# Substitutions in a minibinder against a Chloroflexota response regulatory domain

The target was a response regulatory domain-containing protein from Chloroflexota.

Target sequence: MVDTTKSQPIILIVEDTIDFAEMTMRILERIGIHAFHTMTAPEAIDFIGQQCPDLILLDLNLPGQSGWEVLKHLNDSHIDRHVPVIVTSAYSDSANRLVGKLQNVYKYMIKPFPPQDLMQTVREVLNLEEA

Starting binder sequence: SRLERIAERYERHKYRFVKREYRYYGRWYLNGGRLPPESLEILQEILEEFEEAADEYIELFEELVEEGVEEAREPLRLVRELRRVVRWFKRAVA

Modelled complex:
Amino acid sequence: MVDTTKSQPIILIVEDTIDFAEMTMRILERIGIHAFHTMTAPEAIDFIGQQCPDLILLDLNLPGQSGWEVLKHLNDSHIDRHVPVIVTSAYSDSANRLVGKLQNVYKYMIKPFPPQDLMQTVREVLNLEEA
Amino acid sequence: SRLERIAERYERHKYRFVKREYRYYGRWYLNGGRLPPESLEILQEILEEFEEAADEYIELFEELVEEGVEEAREPLRLVRELRRVVRWFKRAVA
Repeated sequence: MVDTTKSQPIILIVEDTIDFAEMTMRILERIGIHAFHTMTAPEAIDFIGQQCPDLILLDLNLPGQSGWEVLKHLNDSHIDRHVPVIVTSAYSDSANRLVGKLQNVYKYMIKPFPPQDLMQTVREVLNLEEA
Repeated sequence: SRLERIAERYERHKYRFVKREYRYYGRWYLNGGRLPPESLEILQEILEEFEEAADEYIELFEELVEEGVEEAREPLRLVRELRRVVRWFKRAVA
């Protein structure tokens, strides 16, 4: 469930590859969304503590398996912190099975994916009208 | 097992493909659908090579399914899905 108390959605991209993050931000701009970007799990956790995002795009392949730390943080948090997560990964294997048990994960997207697939998924999770 | 060996090979191949494709496609996308001709050729070769590899992995997993290895059905579904995505990228950058 997306937090609807804000006039414009806050989307956080957690991604250590700057070119992919920039491409992702450009894709989201096509549906009218300006996303924020952090490169590391600690930065993402700090962001979440300062601003409650309406959606997180999380690269599970962050160094040192730290993408799991972001998911754990969300799972351990309470009240006003039910934040849907789109998990992205270059791998399709065992991470899929584990992530499916966490309540925040809305969808698992395997890289690479067409830009329209991301736009559609974001519209769905934020309950936005078709453009 | 044969399934495990094939699946591990596929995942490693896919990981390398994603890293290479992503670098070139990201630049293509950010530059309004343009790359220097040599870089575009490299991207197209990366996509073509992986599509051909995906065809081979599909055949291998299909053989396992036909032999009754039910655990090969999920990898088969995933490779078919990725082949479809690769074909989309090939058309997008053509």

All structures and all effects of sequence changes described here were computed, not measured.

Variant 1. With L78M, in helix 3 of the starting binder, the design was predicted to associate far less readily than its parent. L78 had only grazed target S92 and I110, yet with methionine no reliable binding arrangement emerged. Such light contacts did not explain so large a loss. The starting design remained the parent.

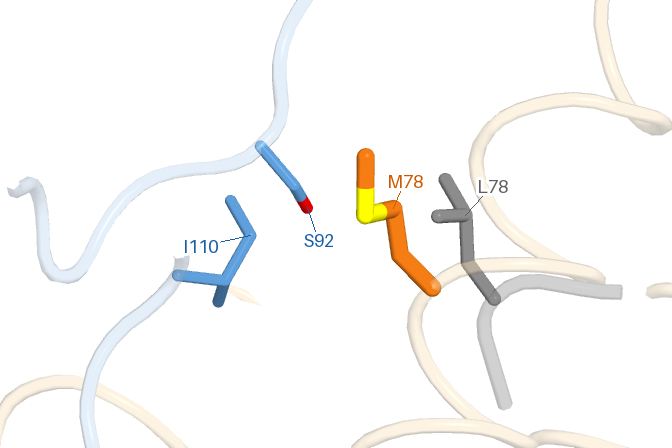
Binder substitution L78M beside target S92 and I110, with the old side chain in gray, the new one in orange and target residues in blue. Dashes in these pictures mark polar contacts in a single prediction; a bond that most other predictions lack is treated as absent in the text.

Variant 2. Predicted affinity went down with V18R, in helix 1. V18 had rested against target A90 and K111, whereas arginine found no lasting partner. The binder shifted, forming a salt bridge from its K19 to target D16 but losing the contacts of its Y15 with target A90 and Y91. A long, positive side chain probably fitted poorly in a snug site beside a lysine. V18 was kept.

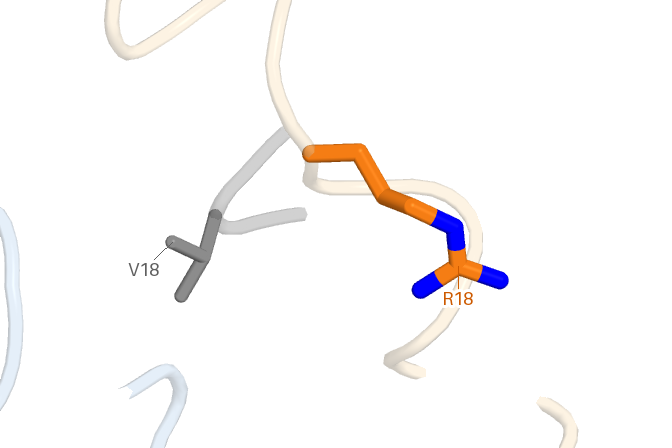
Binder substitution V18R, with the old binder laid onto the new pose and no target residue near enough to draw.

Variant 3. Per the model, G26S in helix 1 together with S39K in helix 2 probably boosted affinity. G26 had just brushed target M23, while serine packed against both D19 and M23. Position 39 made no stable target contact before or after. Elsewhere, binder L82 gained packing on target P112 and binder E21 lost it. Serine may have filled a small gap, but neither substitution was tested alone. This variant became the parent.

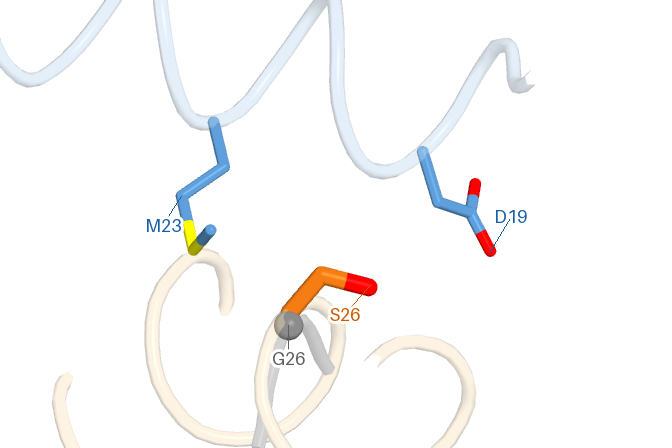
Binder substitution G26S with target D19 and M23.

Variant 4. The S26N variant was expected to bind much less readily than the new parent. Serine had fitted against target D19 and M23, but asparagine left the complex without a dependable structure. Since both glycine and serine had been accommodated, the larger amide probably needed more room than the site offered. S26 stayed.

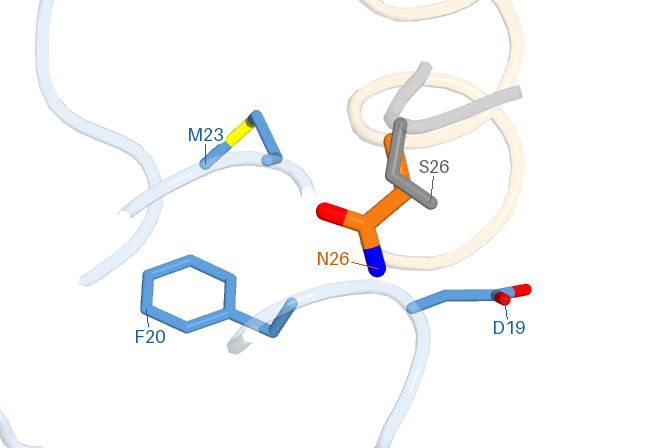
Binder substitution S26N with target D19, F20 and M23.

Variant 5. Computed affinity fell sharply with Y22I, in helix 1. Y22 had lain against target F20, K111 and P112, and the isoleucine variant could not be placed with confidence. Isoleucine is hydrophobic but short and branched, so it probably could not span these residues as a flat ring did. The parent was unchanged.

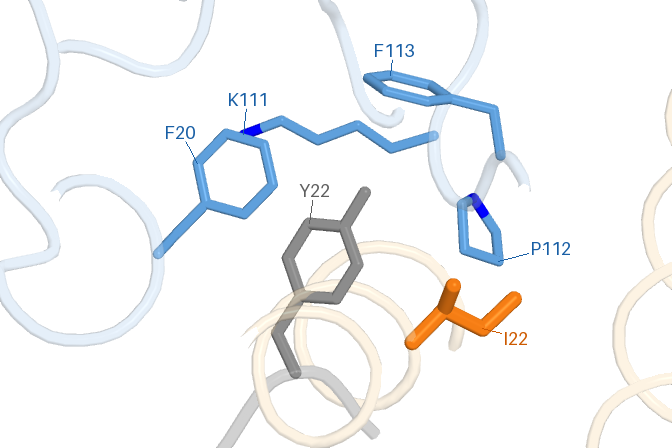
Binder substitution Y22I, laid onto the parent's pose, with target F20, K111, P112 and F113.

Variant 6. Y15D and Y22F together probably lowered affinity a great deal, according to the model. In helix 1, Y15 had packed on target Y91, and Y22 on target F20, K111 and P112. The variant had no well-defined binding mode. Aspartate replaced a ring with a short, charged group, while phenylalanine removed only a hydroxyl, but the pair could not show which change mattered. Both tyrosines were retained.

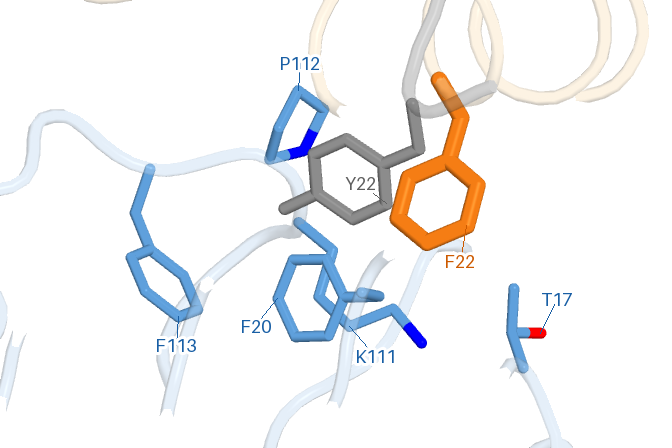
Binder substitution Y22F with target T17, F20, K111, P112 and F113.

Variant 7. The F89Y variant, altered in helix 3, was predicted to associate less readily than the parent. F89 had packed against target P112 and F113. Tyrosine kept the P112 contact but exchanged packing on F113 for a hydrogen bond to its backbone. Further along the helix, binder E74 and L78 lost touch with target R97. The new bond apparently did not repay the cost of placing a polar group in a nonpolar site, and F89 was kept.

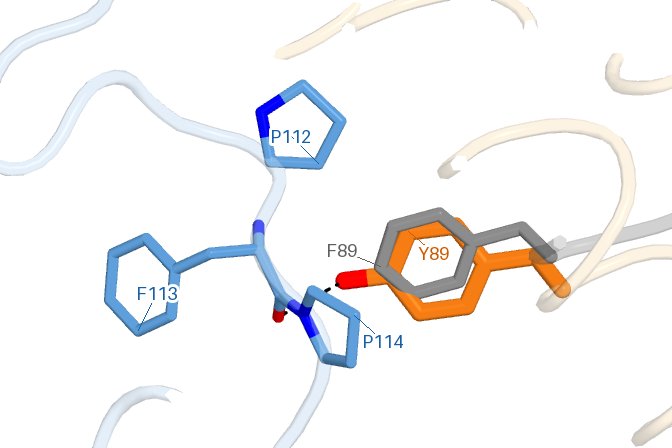
Binder substitution F89Y with target P112, F113 and P114.

Variant 8. Modelled affinity dropped with E11N, in helix 1. E11 had formed hydrogen bonds with target S92 and with the backbone of S92 and D93. The shorter asparagine made none of these and simply leaned on target Y91. The bonds thus seemed worth more than any relief from moving a negative charge away from D93. E11 remained.

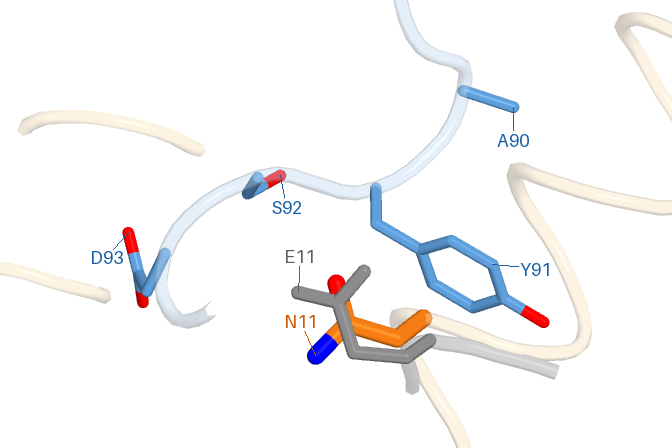
Binder substitution E11N with target A90, Y91, S92 and D93.

Variant 9. Per the model, L78G probably left affinity about the same. In this parent, L78 had packed on target S92 and R97, and glycine gave up both contacts. They evidently contributed little, so the earlier result with methionine more likely reflected a problem it introduced than the loss of leucine. The parent was retained.

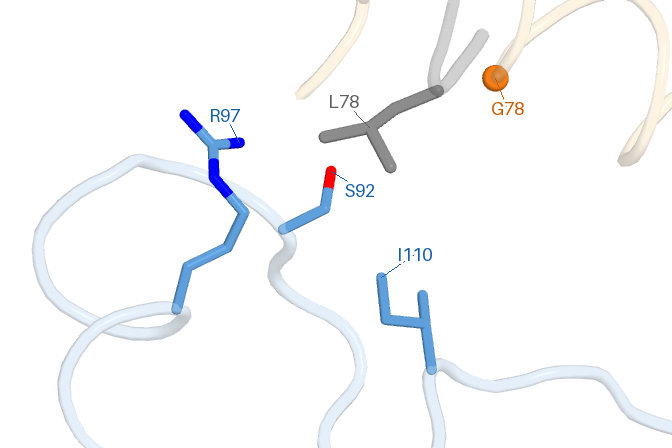
Binder substitution L78G with target S92, R97 and I110.

Variant 10. With F89E, the binder was expected to associate far less readily than the parent. Glutamate still touched target P112 but lost the packing that phenylalanine had made on F113. Burying a charge is generally costlier than burying a hydroxyl, which may explain why glutamate fared worse than tyrosine here. F89 again stayed.

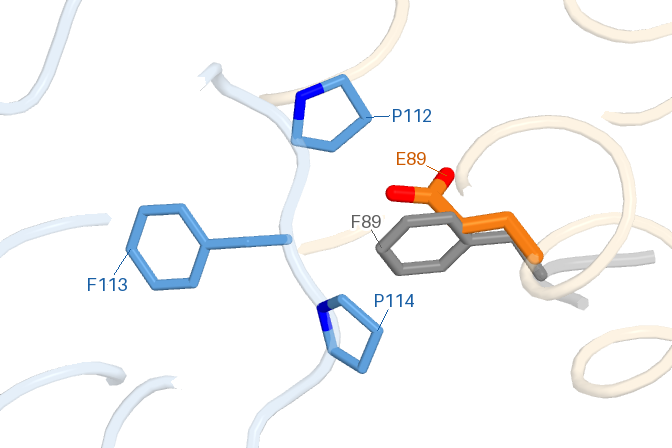
Binder substitution F89E with target P112, F113 and P114.

Variant 11. Predicted affinity went up with E81R, in helix 3. E81 had made no consistent target contact, and arginine only just reached target I110 and P112. Binder R23 gained packing on target F20, while the salt bridge between binder E74 and target R97 disappeared. The target carries a net negative charge, so the charge reversal may have helped, but the contacts alone gave no clear explanation. This variant became the parent.

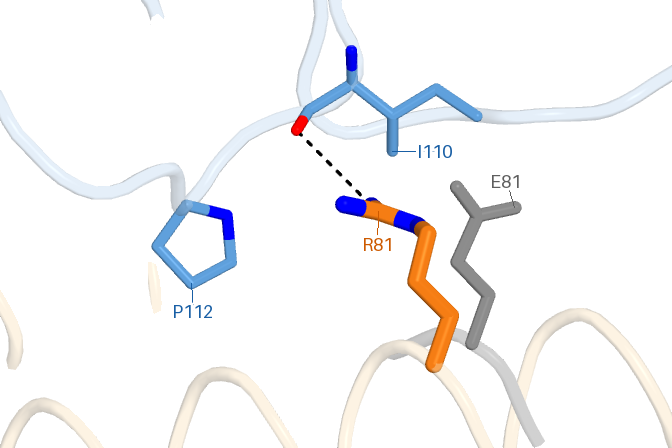
Binder substitution E81R with target I110 and P112.

Variant 12. The model suggested that K14Y with Y15L, both in helix 1, greatly lowered affinity. K14 had hydrogen-bonded to target S92 and packed on I110, while Y15 had lain against target A90 and Y91. No trustworthy complex emerged for the variant. Losing either the flexible hydrogen-bond donor at 14 or the ring at 15 could have been responsible. Neither substitution was carried forward.

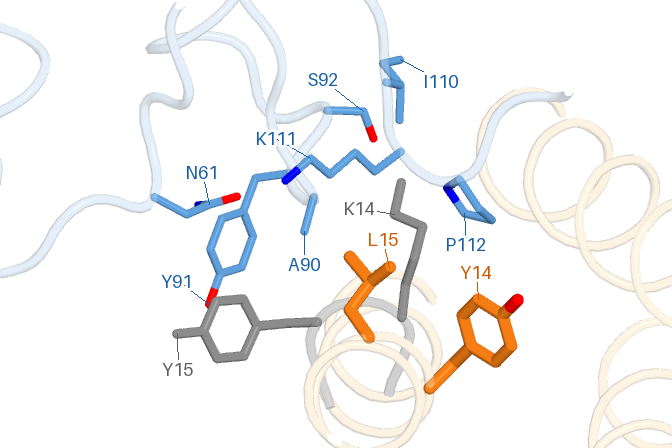
Binder substitutions K14Y and Y15L, laid onto the parent's pose, with target residues including A90, Y91, S92 and I110.

Variant 13. The Y22L variant was computed to bind far less readily than the parent. Y22 had packed against target F20, M23 and P112, and with leucine the binder's position became uncertain. As with isoleucine, hydrophobicity alone seemed insufficient, pointing to a need for tyrosine's ring, its hydroxyl or both. Y22 was kept.

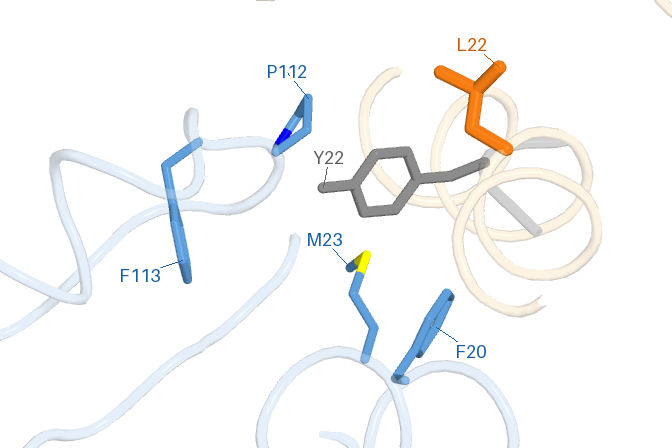
Binder substitution Y22L, laid onto the parent's pose, with target F20, M23, P112 and F113.

Variant 14. Predicted affinity went down when F89Y was tried on the parent carrying R81. Tyrosine once more stayed on target P112 and traded packing on F113 for a backbone hydrogen bond. Binder R23 also lost its contact with target F20. The same result in two backgrounds strengthened the inference that this site preferred a nonpolar ring. The parent stood.

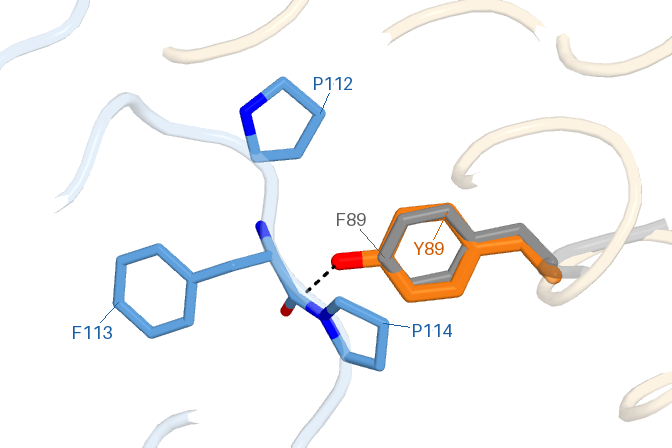
Binder substitution F89Y, in the design carrying R81, with target P112, F113 and P114.

Variant 15. Per the model, Y15F probably made little difference to affinity. Phenylalanine packed on target A90 and Y91 just as tyrosine had, and binder E11 regained a hydrogen bond to the backbone of target D93. The ring therefore appeared to supply the useful contact, with the hydroxyl dispensable. Y15 was left in place.

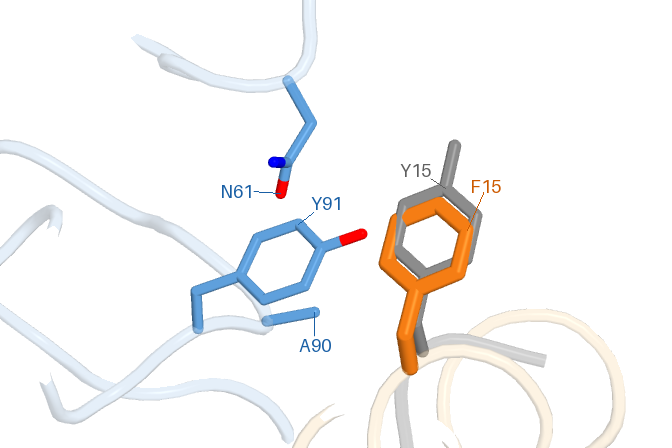
Binder substitution Y15F with target N61, A90 and Y91.

Variant 16. The E21M variant, altered in helix 1, was predicted to associate more readily than the parent. E21 had no persistent target contact in that parent, whereas methionine packed on target P112. Neighboring binder Y22 gained packing on target K111 and a hydrogen bond to the backbone of F113, although binder R23 and S26 lost contact with target F20. A flexible, nonpolar side chain probably suited the proline ring better than a charged one. The substitution was kept.

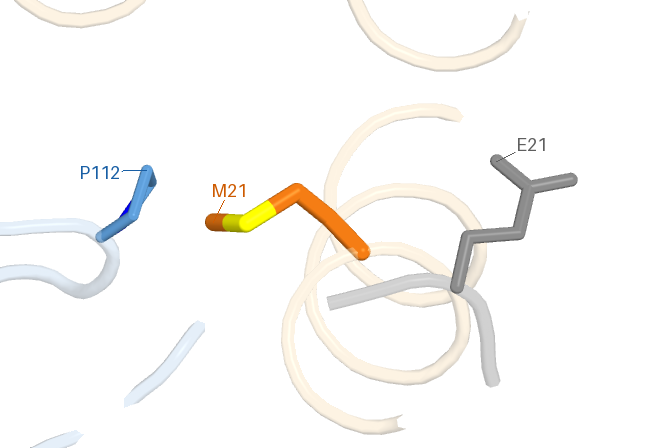
Binder substitution E21M with target P112.

This last variant was the best overall. It carried E21M, G26S, S39K and E81R, had a confidently modelled interface, and was predicted to bind far better than the starting design.

Final binder sequence: SRLERIAERYERHKYRFVKRMYRYYSRWYLNGGRLPPEKLEILQEILEEFEEAADEYIELFEELVEEGVEEAREPLRLVRRLRRVVRWFKRAVA

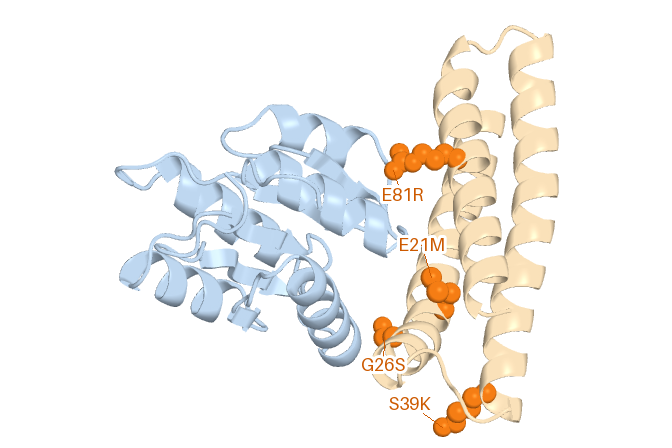
The final complex, with the target in pale blue, the binder in pale orange and side chains that differ from the start as orange spheres.

The predictions favored nonpolar cover for the target loop from K111 to P114. Binder F17, M21, Y22, L82, V85 and F89 gathered around target P112, while binder W88 covered target P114 to Q116. Substitutions supported a compact hydrophobic residue at 18, methionine at 21, tyrosine at 22 and phenylalanine at 89. Against the target loop from A90 to D93, the predictions favored an aromatic ring at 15 and a long hydrogen-bonding glutamate at 11, with K14 adding further bonds.

Along the target helix bearing D19 and M23, binder position 26 appeared to need a small side chain. Nearby binder Y25, Y29 and L30 supplied packing, and binder R27 formed salt bridges with target D19 and E22, though these positions were never varied. Arginine was preferred to glutamate at 81, despite having no steady contact in the final complex.

The predictions argued against arginine at 18, aliphatic replacements at 22, asparagine at 11 or 26, methionine at 78, and a hydroxyl or charge at 89.